# Designing a minibinder for an archaeal ACT domain-containing protein

The target is an ACT domain-containing protein from Archaea, and the sequence used here may be a single domain of it.

Target sequence: MIQIDVEIRNRPGELGKLAQVLGEAGVNIGHISAQAGKTRAYVSLIVDQTATARSALKAAGYAAAQRTVLIVRLKDKPAALGELARRLGDAGVNIDSVVHLETAGGFAQLAIGVDDLAKARGLV

The starting design is a 68-residue minibinder: SRFVSREERRLVVRFMRRMFGGDVRVNKVDFNEFIRTFSVSFTFLGRDFRFSLSEETLESFYEEFFSN

A model of the two together, with the target as the first chain:
Amino acid sequence: MIQIDVEIRNRPGELGKLAQVLGEAGVNIGHISAQAGKTRAYVSLIVDQTATARSALKAAGYAAAQRTVLIVRLKDKPAALGELARRLGDAGVNIDSVVHLETAGGFAQLAIGVDDLAKARGLV
Amino acid sequence: SRFVSREERRLVVRFMRRMFGGDVRVNKVDFNEFIRTFSVSFTFLGRDFRFSLSEETLESFYEEFFSN
Repeated sequence: MIQIDVEIRNRPGELGKLAQVLGEAGVNIGHISAQAGKTRAYVSLIVDQTATARSALKAAGYAAAQRTVLIVRLKDKPAALGELARRLGDAGVNIDSVVHLETAGGFAQLAIGVDDLAKARGLV
Repeated sequence: SRFVSREERRLVVRFMRRMFGGDVRVNKVDFNEFIRTFSVSFTFLGRDFRFSLSEETLESFYEEFFSN
């Protein structure tokens, strides 16, 4: 799955502007995650049209990068993420981002970014 | 997952309205205590979205804007 990472200003309305740019380009946003720093916010997006989204964001002046993430489904219990992280770590794979997509039916669905996709795919 | 208090929901709604800048209707807020993340379903400009926000990010926002 492709995730788009965008840096924006941490000011009122800036996420709304981002969403509007994508909506006007005909891009559906399936998920948004944000982490805010003092002056900047770092937004992660899951969209239905990755190339269109990147083109629209570039045209609007945003700095955007894309990455491939793994979708994992974990039992919704205390140790599940820790066990996965340990399994990946034992194989030399580091998790460098986690985006919570939803929790339903006793499972948490996550998008995880890793530094070795090929190795991680065999372990999830 | 655990129950989200009225107070936690209020803080999430204020964060959403600040960052989206207006007409946000929050439909559902869940919290996953194991990854400490709020999951939010909301409507903005007539479209439905899903958003996630770490407890740490919400706490930072709260300290900046709600410490009075």

The site spans a target helix around L15 to G23, a strand from G30 to A36, another strand around H100, and nearby loops. All structures and outcomes here are computer predictions, and none is a measurement. Each trial mutates the template, meaning the best design so far, and is judged against it. Mutations always refer to the binder, and target residues are identified as such.

## The first helix and the binder's sheet

Trial 1 introduces R18V/F20D, and predicted binding is reduced. In the template's first helix, R18 hydrogen-bonds to target N10 and lies against target P12, while F20 covers target L15, G16 and I32. The variant cannot be placed reliably on the target. Valine has no side-chain hydrogen-bond donor and aspartate brings charge to a nonpolar patch, so either could be responsible.

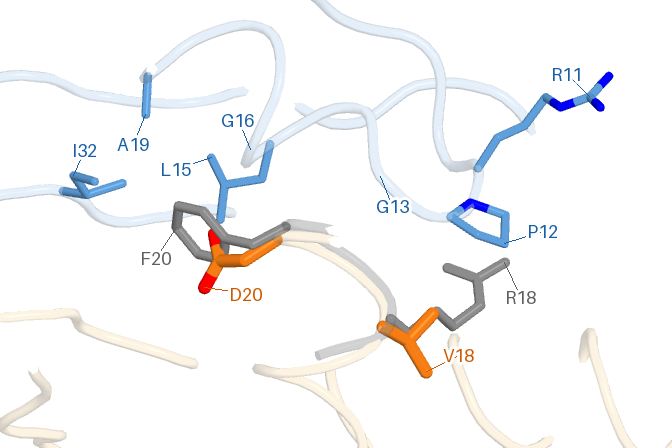
R18V/F20D near target P12, L15, G16 and I32, with old side chains in gray, new ones in orange and target residues in blue. Throughout, dashed lines are the polar contacts of just the one model drawn; the discussion ignores those that don't recur across predictions.

With F20I alone, in trial 2, predicted affinity falls. The binding geometry again becomes uncertain, although isoleucine is also hydrophobic. Shape probably matters: a flat ring can lie close over target G16, which has no side chain, and a β-branched residue may fit less well.

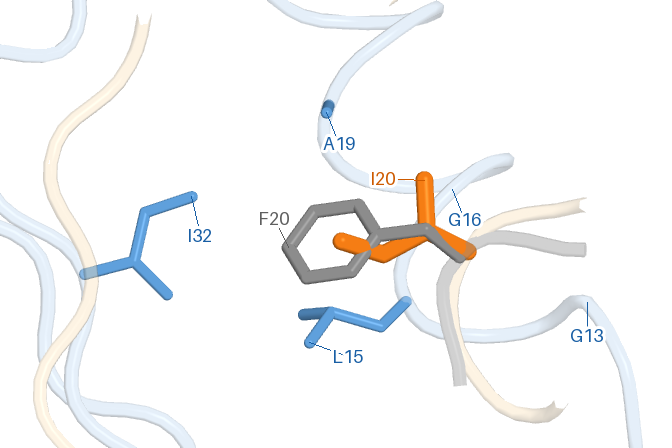
F20I beside target L15, G16, A19 and I32.

Trial 3 tests S1K/S39Q, and the modelled interface deteriorates. S1 has a backbone hydrogen bond to target D76, and S39, in the second strand, only grazes target H100, L101 and E102. Glutamine may be too long for that space, but with both residues changed and no dependable model of the complex, the cause stays open.

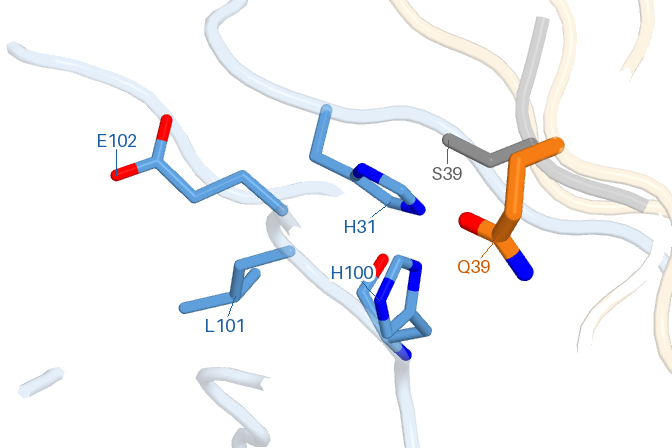
S39Q near target H100, L101 and E102.

In trial 4, M19L/F51Q sharply reduces predicted binding. The backbone of M19 hydrogen-bonds to target G13 through G16, where the target helix begins, and M19 also touches target L15. F51, in the third strand, rests against target L15, I32, S33 and A34. The variant finds no well-defined position, plausibly because glutamine puts a polar group into this hydrophobic cluster, though leucine may contribute.

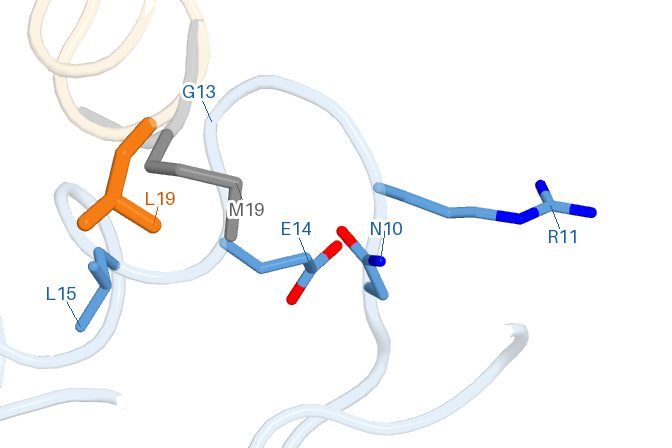
M19L near target G13, E14 and L15, with the variant laid onto the template's pose.

Predicted affinity falls with F44M/D48N in trial 5, and the docking is uncertain. F44, in the second strand, lies over target G16 and A19, whereas D48 has no lasting contact with the target. A ring may cover these small residues better than flexible methionine does, but an indirect effect of D48N is possible.

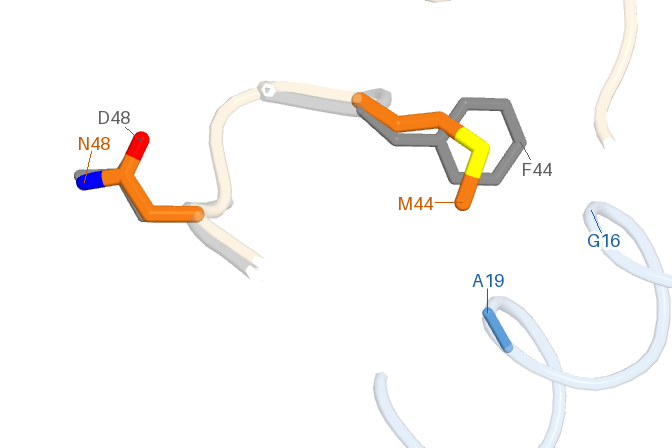
F44M/D48N with target G16 and A19.

Trial 6 combines S1T/S52P, and the modelled interface deteriorates badly, leaving no reliable arrangement. S52 pairs its backbone with target I32, joining the binder's third strand to the target's sheet, and also hydrogen-bonds to target S33. Proline lacks a backbone NH and distorts strands, making it a likelier cause than the conservative change at S1.

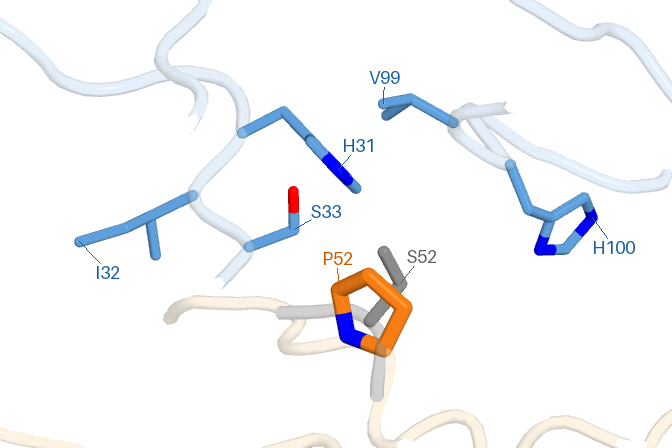
S52P near target H31, I32, S33 and H100.

## The loop after the first strand

Trial 7 makes the single mutation I35F, and predicted binding is improved. I35 touches target H100, and phenylalanine keeps that contact while reaching target L110. The larger ring appears to fill a hydrophobic recess that isoleucine leaves open. Nearby, binder N32 gains contact with target H100, while binder F34 loses its contacts with target D76 and K77. I35F enters the template.

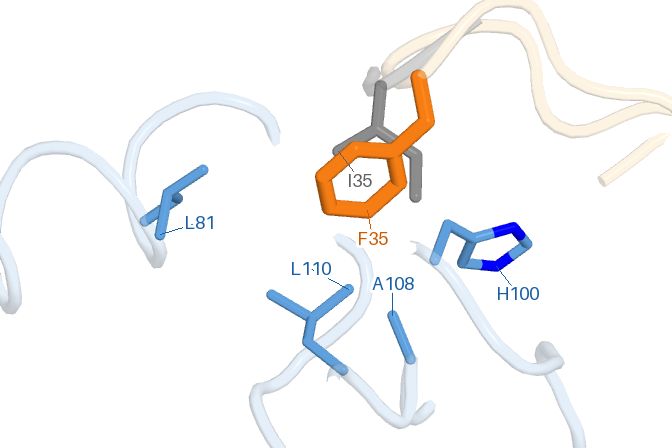
I35F among target L81, H100, A108 and L110.

## The third strand and the flanking helices

R47H, in trial 8, causes a large fall in predicted affinity. R47 only brushes target G23, V27 and N28, and histidine makes no consistent contact at all. Binder R18 also loses touch with target R11. These small changes do not explain so large an effect, although arginine's reach or charge may matter.

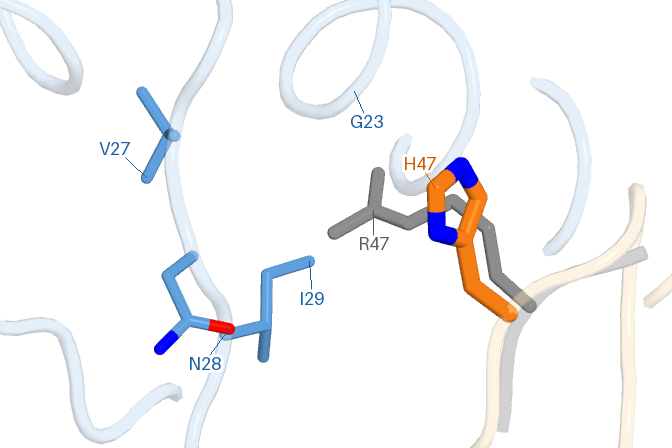
R47H near target G23, V27, N28 and I29.

Trial 9 tests F20P, and predicted binding is greatly reduced, with no settled orientation on the target. Proline removes the ring that covers target L15, G16 and I32. It may also distort the binder's helix, which could explain a heavier loss than with isoleucine.

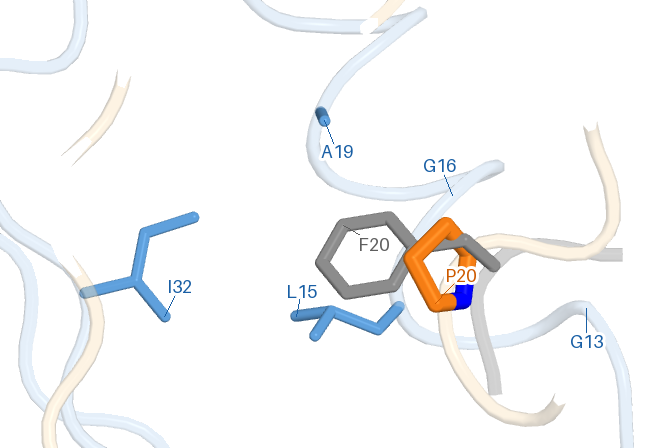
F20P beside target L15, G16, A19 and I32.

With R47N/T57R in trial 10, the modelled interface deteriorates severely and the binder's placement is unresolved. T57, in the second helix, sits against target A36 and hydrogen-bonds to its backbone. Arginine may be too bulky there, but the variant also gives up R47, whose replacement is costly in trial 8.

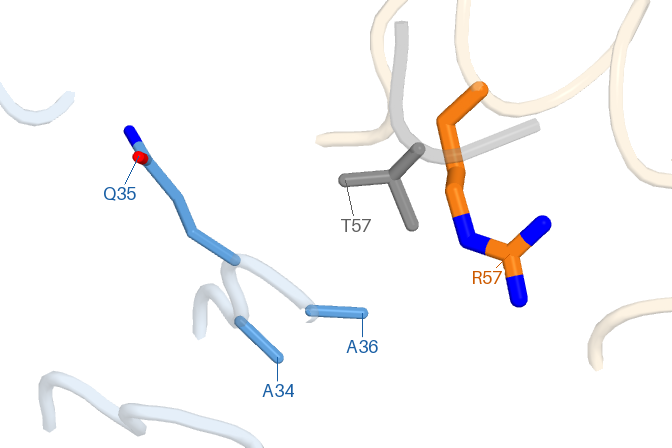
T57R near target A34, Q35 and A36.

Predicted affinity falls steeply in trial 11, with R47E/S52H. In this template, S52 hydrogen-bonds to target I32, S33, A34 and H100. Histidine could crowd that junction, while glutamate reverses the charge at position 47. No trustworthy complex emerges, and the two effects cannot be separated.

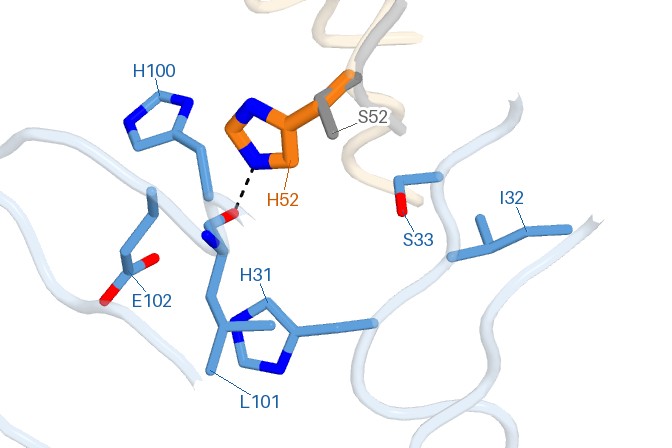
S52H near target H31, I32, S33 and H100.

Trial 12 pairs F20Y/E64R, and predicted binding is much reduced, again without a clear binding mode. E64, in the second helix, lies at the fringe of target N10, G37 and K38, so arginine could be repelled by that lysine. Tyrosine keeps the ring at position 20 but may bury a hydroxyl against target L15 and I32.

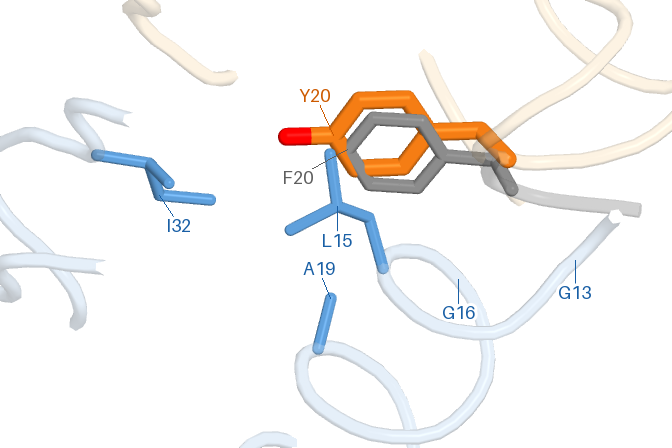
F20Y beside target L15, G16, A19 and I32.

## The target's loops and sheet edge

In trial 13, F34N/R50K improves the modelled interface. F34 touches only target P78, whereas asparagine lies against target K77 and P78 and hydrogen-bonds to target D76, including its backbone. K50 preserves arginine's backbone pairing with target I32 and its salt bridge to target E102. A better match to the polar loop is a plausible explanation, though neither mutation is tested alone. Both are carried forward.

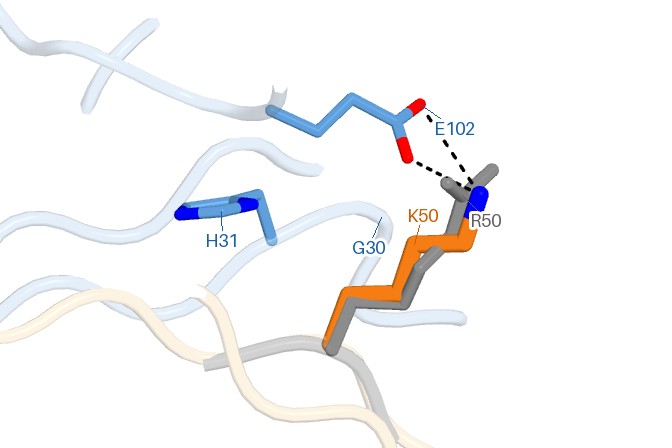
R50K near target G30, H31 and E102.

Predicted affinity rises with F49Y/L53M in trial 14. In the third strand, F49 contacts target I29, and tyrosine extends this to target A19 and I32. Position 53 scarcely reaches target A34 with either side chain. Binder S39 gains a hydrogen bond to the backbone of target L101, while binder F51 loses contact with target L15. Broader coverage by Y49 may account for the gain, but a role for M53 cannot be excluded. The template takes both.

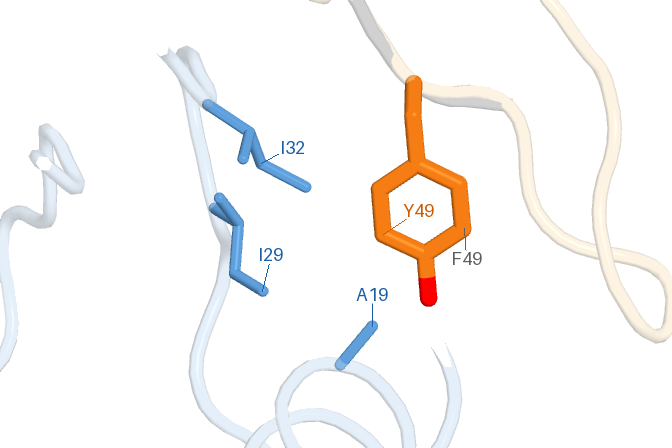
F49Y beside target A19, I29 and I32.

Trial 15 introduces T57N/F65Y in the second helix, and predicted binding is improved. N57 keeps threonine's contacts with target Q35 and A36 and makes a hydrogen bond to the A36 backbone, which T57 lacks in the current template. F65 has no persistent target contact, but Y65 hydrogen-bonds to target N10 and the backbone of target K38. Both side chains seem suited to this polar rim, and both are kept.

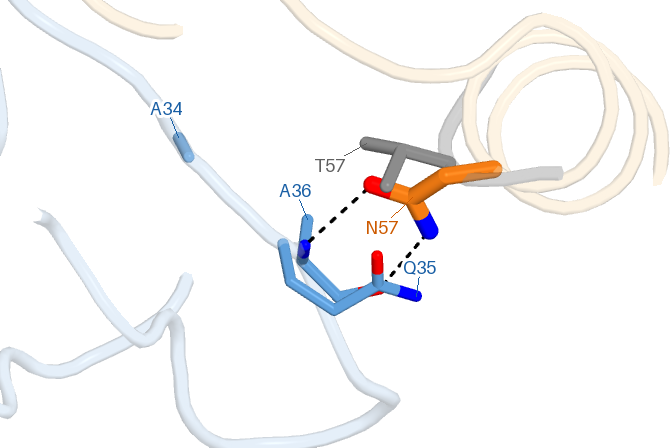
T57N near target A34, Q35 and A36.

With N32L/S52Y in trial 16, the modelled interface deteriorates sharply. N32, in the first strand, hydrogen-bonds to target D76 and T103, and leucine loses these bonds while still touching target H100 and T103. Y52 retains the pairing with target I32 and reaches target L101, but loses serine's hydrogen bonds to target H31, S33, A34 and H100. New contacts, including some by binder R47 and N57, apparently fail to make up for the disrupted polar network.

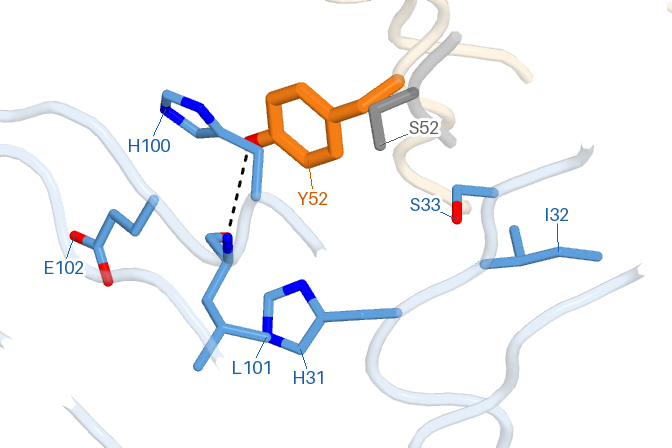
S52Y near target H31, I32, S33, H100 and L101.

## What the target wants from a binder

The best design comes from trial 15 and carries F34N/I35F/F49Y/R50K/L53M/T57N/F65Y. Its predicted binding is greatly improved over the start, and its interface is modelled with confidence.

Final sequence: SRFVSREERRLVVRFMRRMFGGDVRVNKVDFNENFRTFSVSFTFLGRDYKFSMSEENLESFYEEYFSN

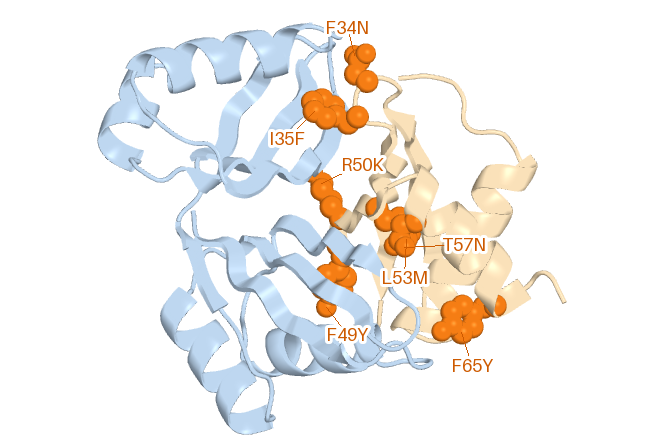
The final complex, with the target in pale blue, the binder in pale orange and side chains that differ from the start as orange spheres.

The predictions favor aromatic side chains over the target's nonpolar patches. Binder F20, F44, Y49 and F51 cover the surface around target L15, G16, A19 and I32, while F35 sits among target L81, H100, A108 and L110. Single mutations support phenylalanine at positions 20 and 35, and the evidence for the others comes from paired changes.

They also favor backbone pairing with the target strand at I32 to A34, with a small serine at binder position 52 and a positive residue at 50 facing target E102. Binder R18 and M19 meet the start of the target helix. Around the rim, the favored designs offer hydrogen-bonding groups: N32 and N34 for target D76, N57 for target A36, and Y65 for target N10 and K38. Arginine is preferred at position 47, for reasons the contacts leave unclear.

The predictions argue against replacing F20 or R47, putting proline or a bulky ring at position 52, and making position 51 polar, although the last two lessons rest on double mutations.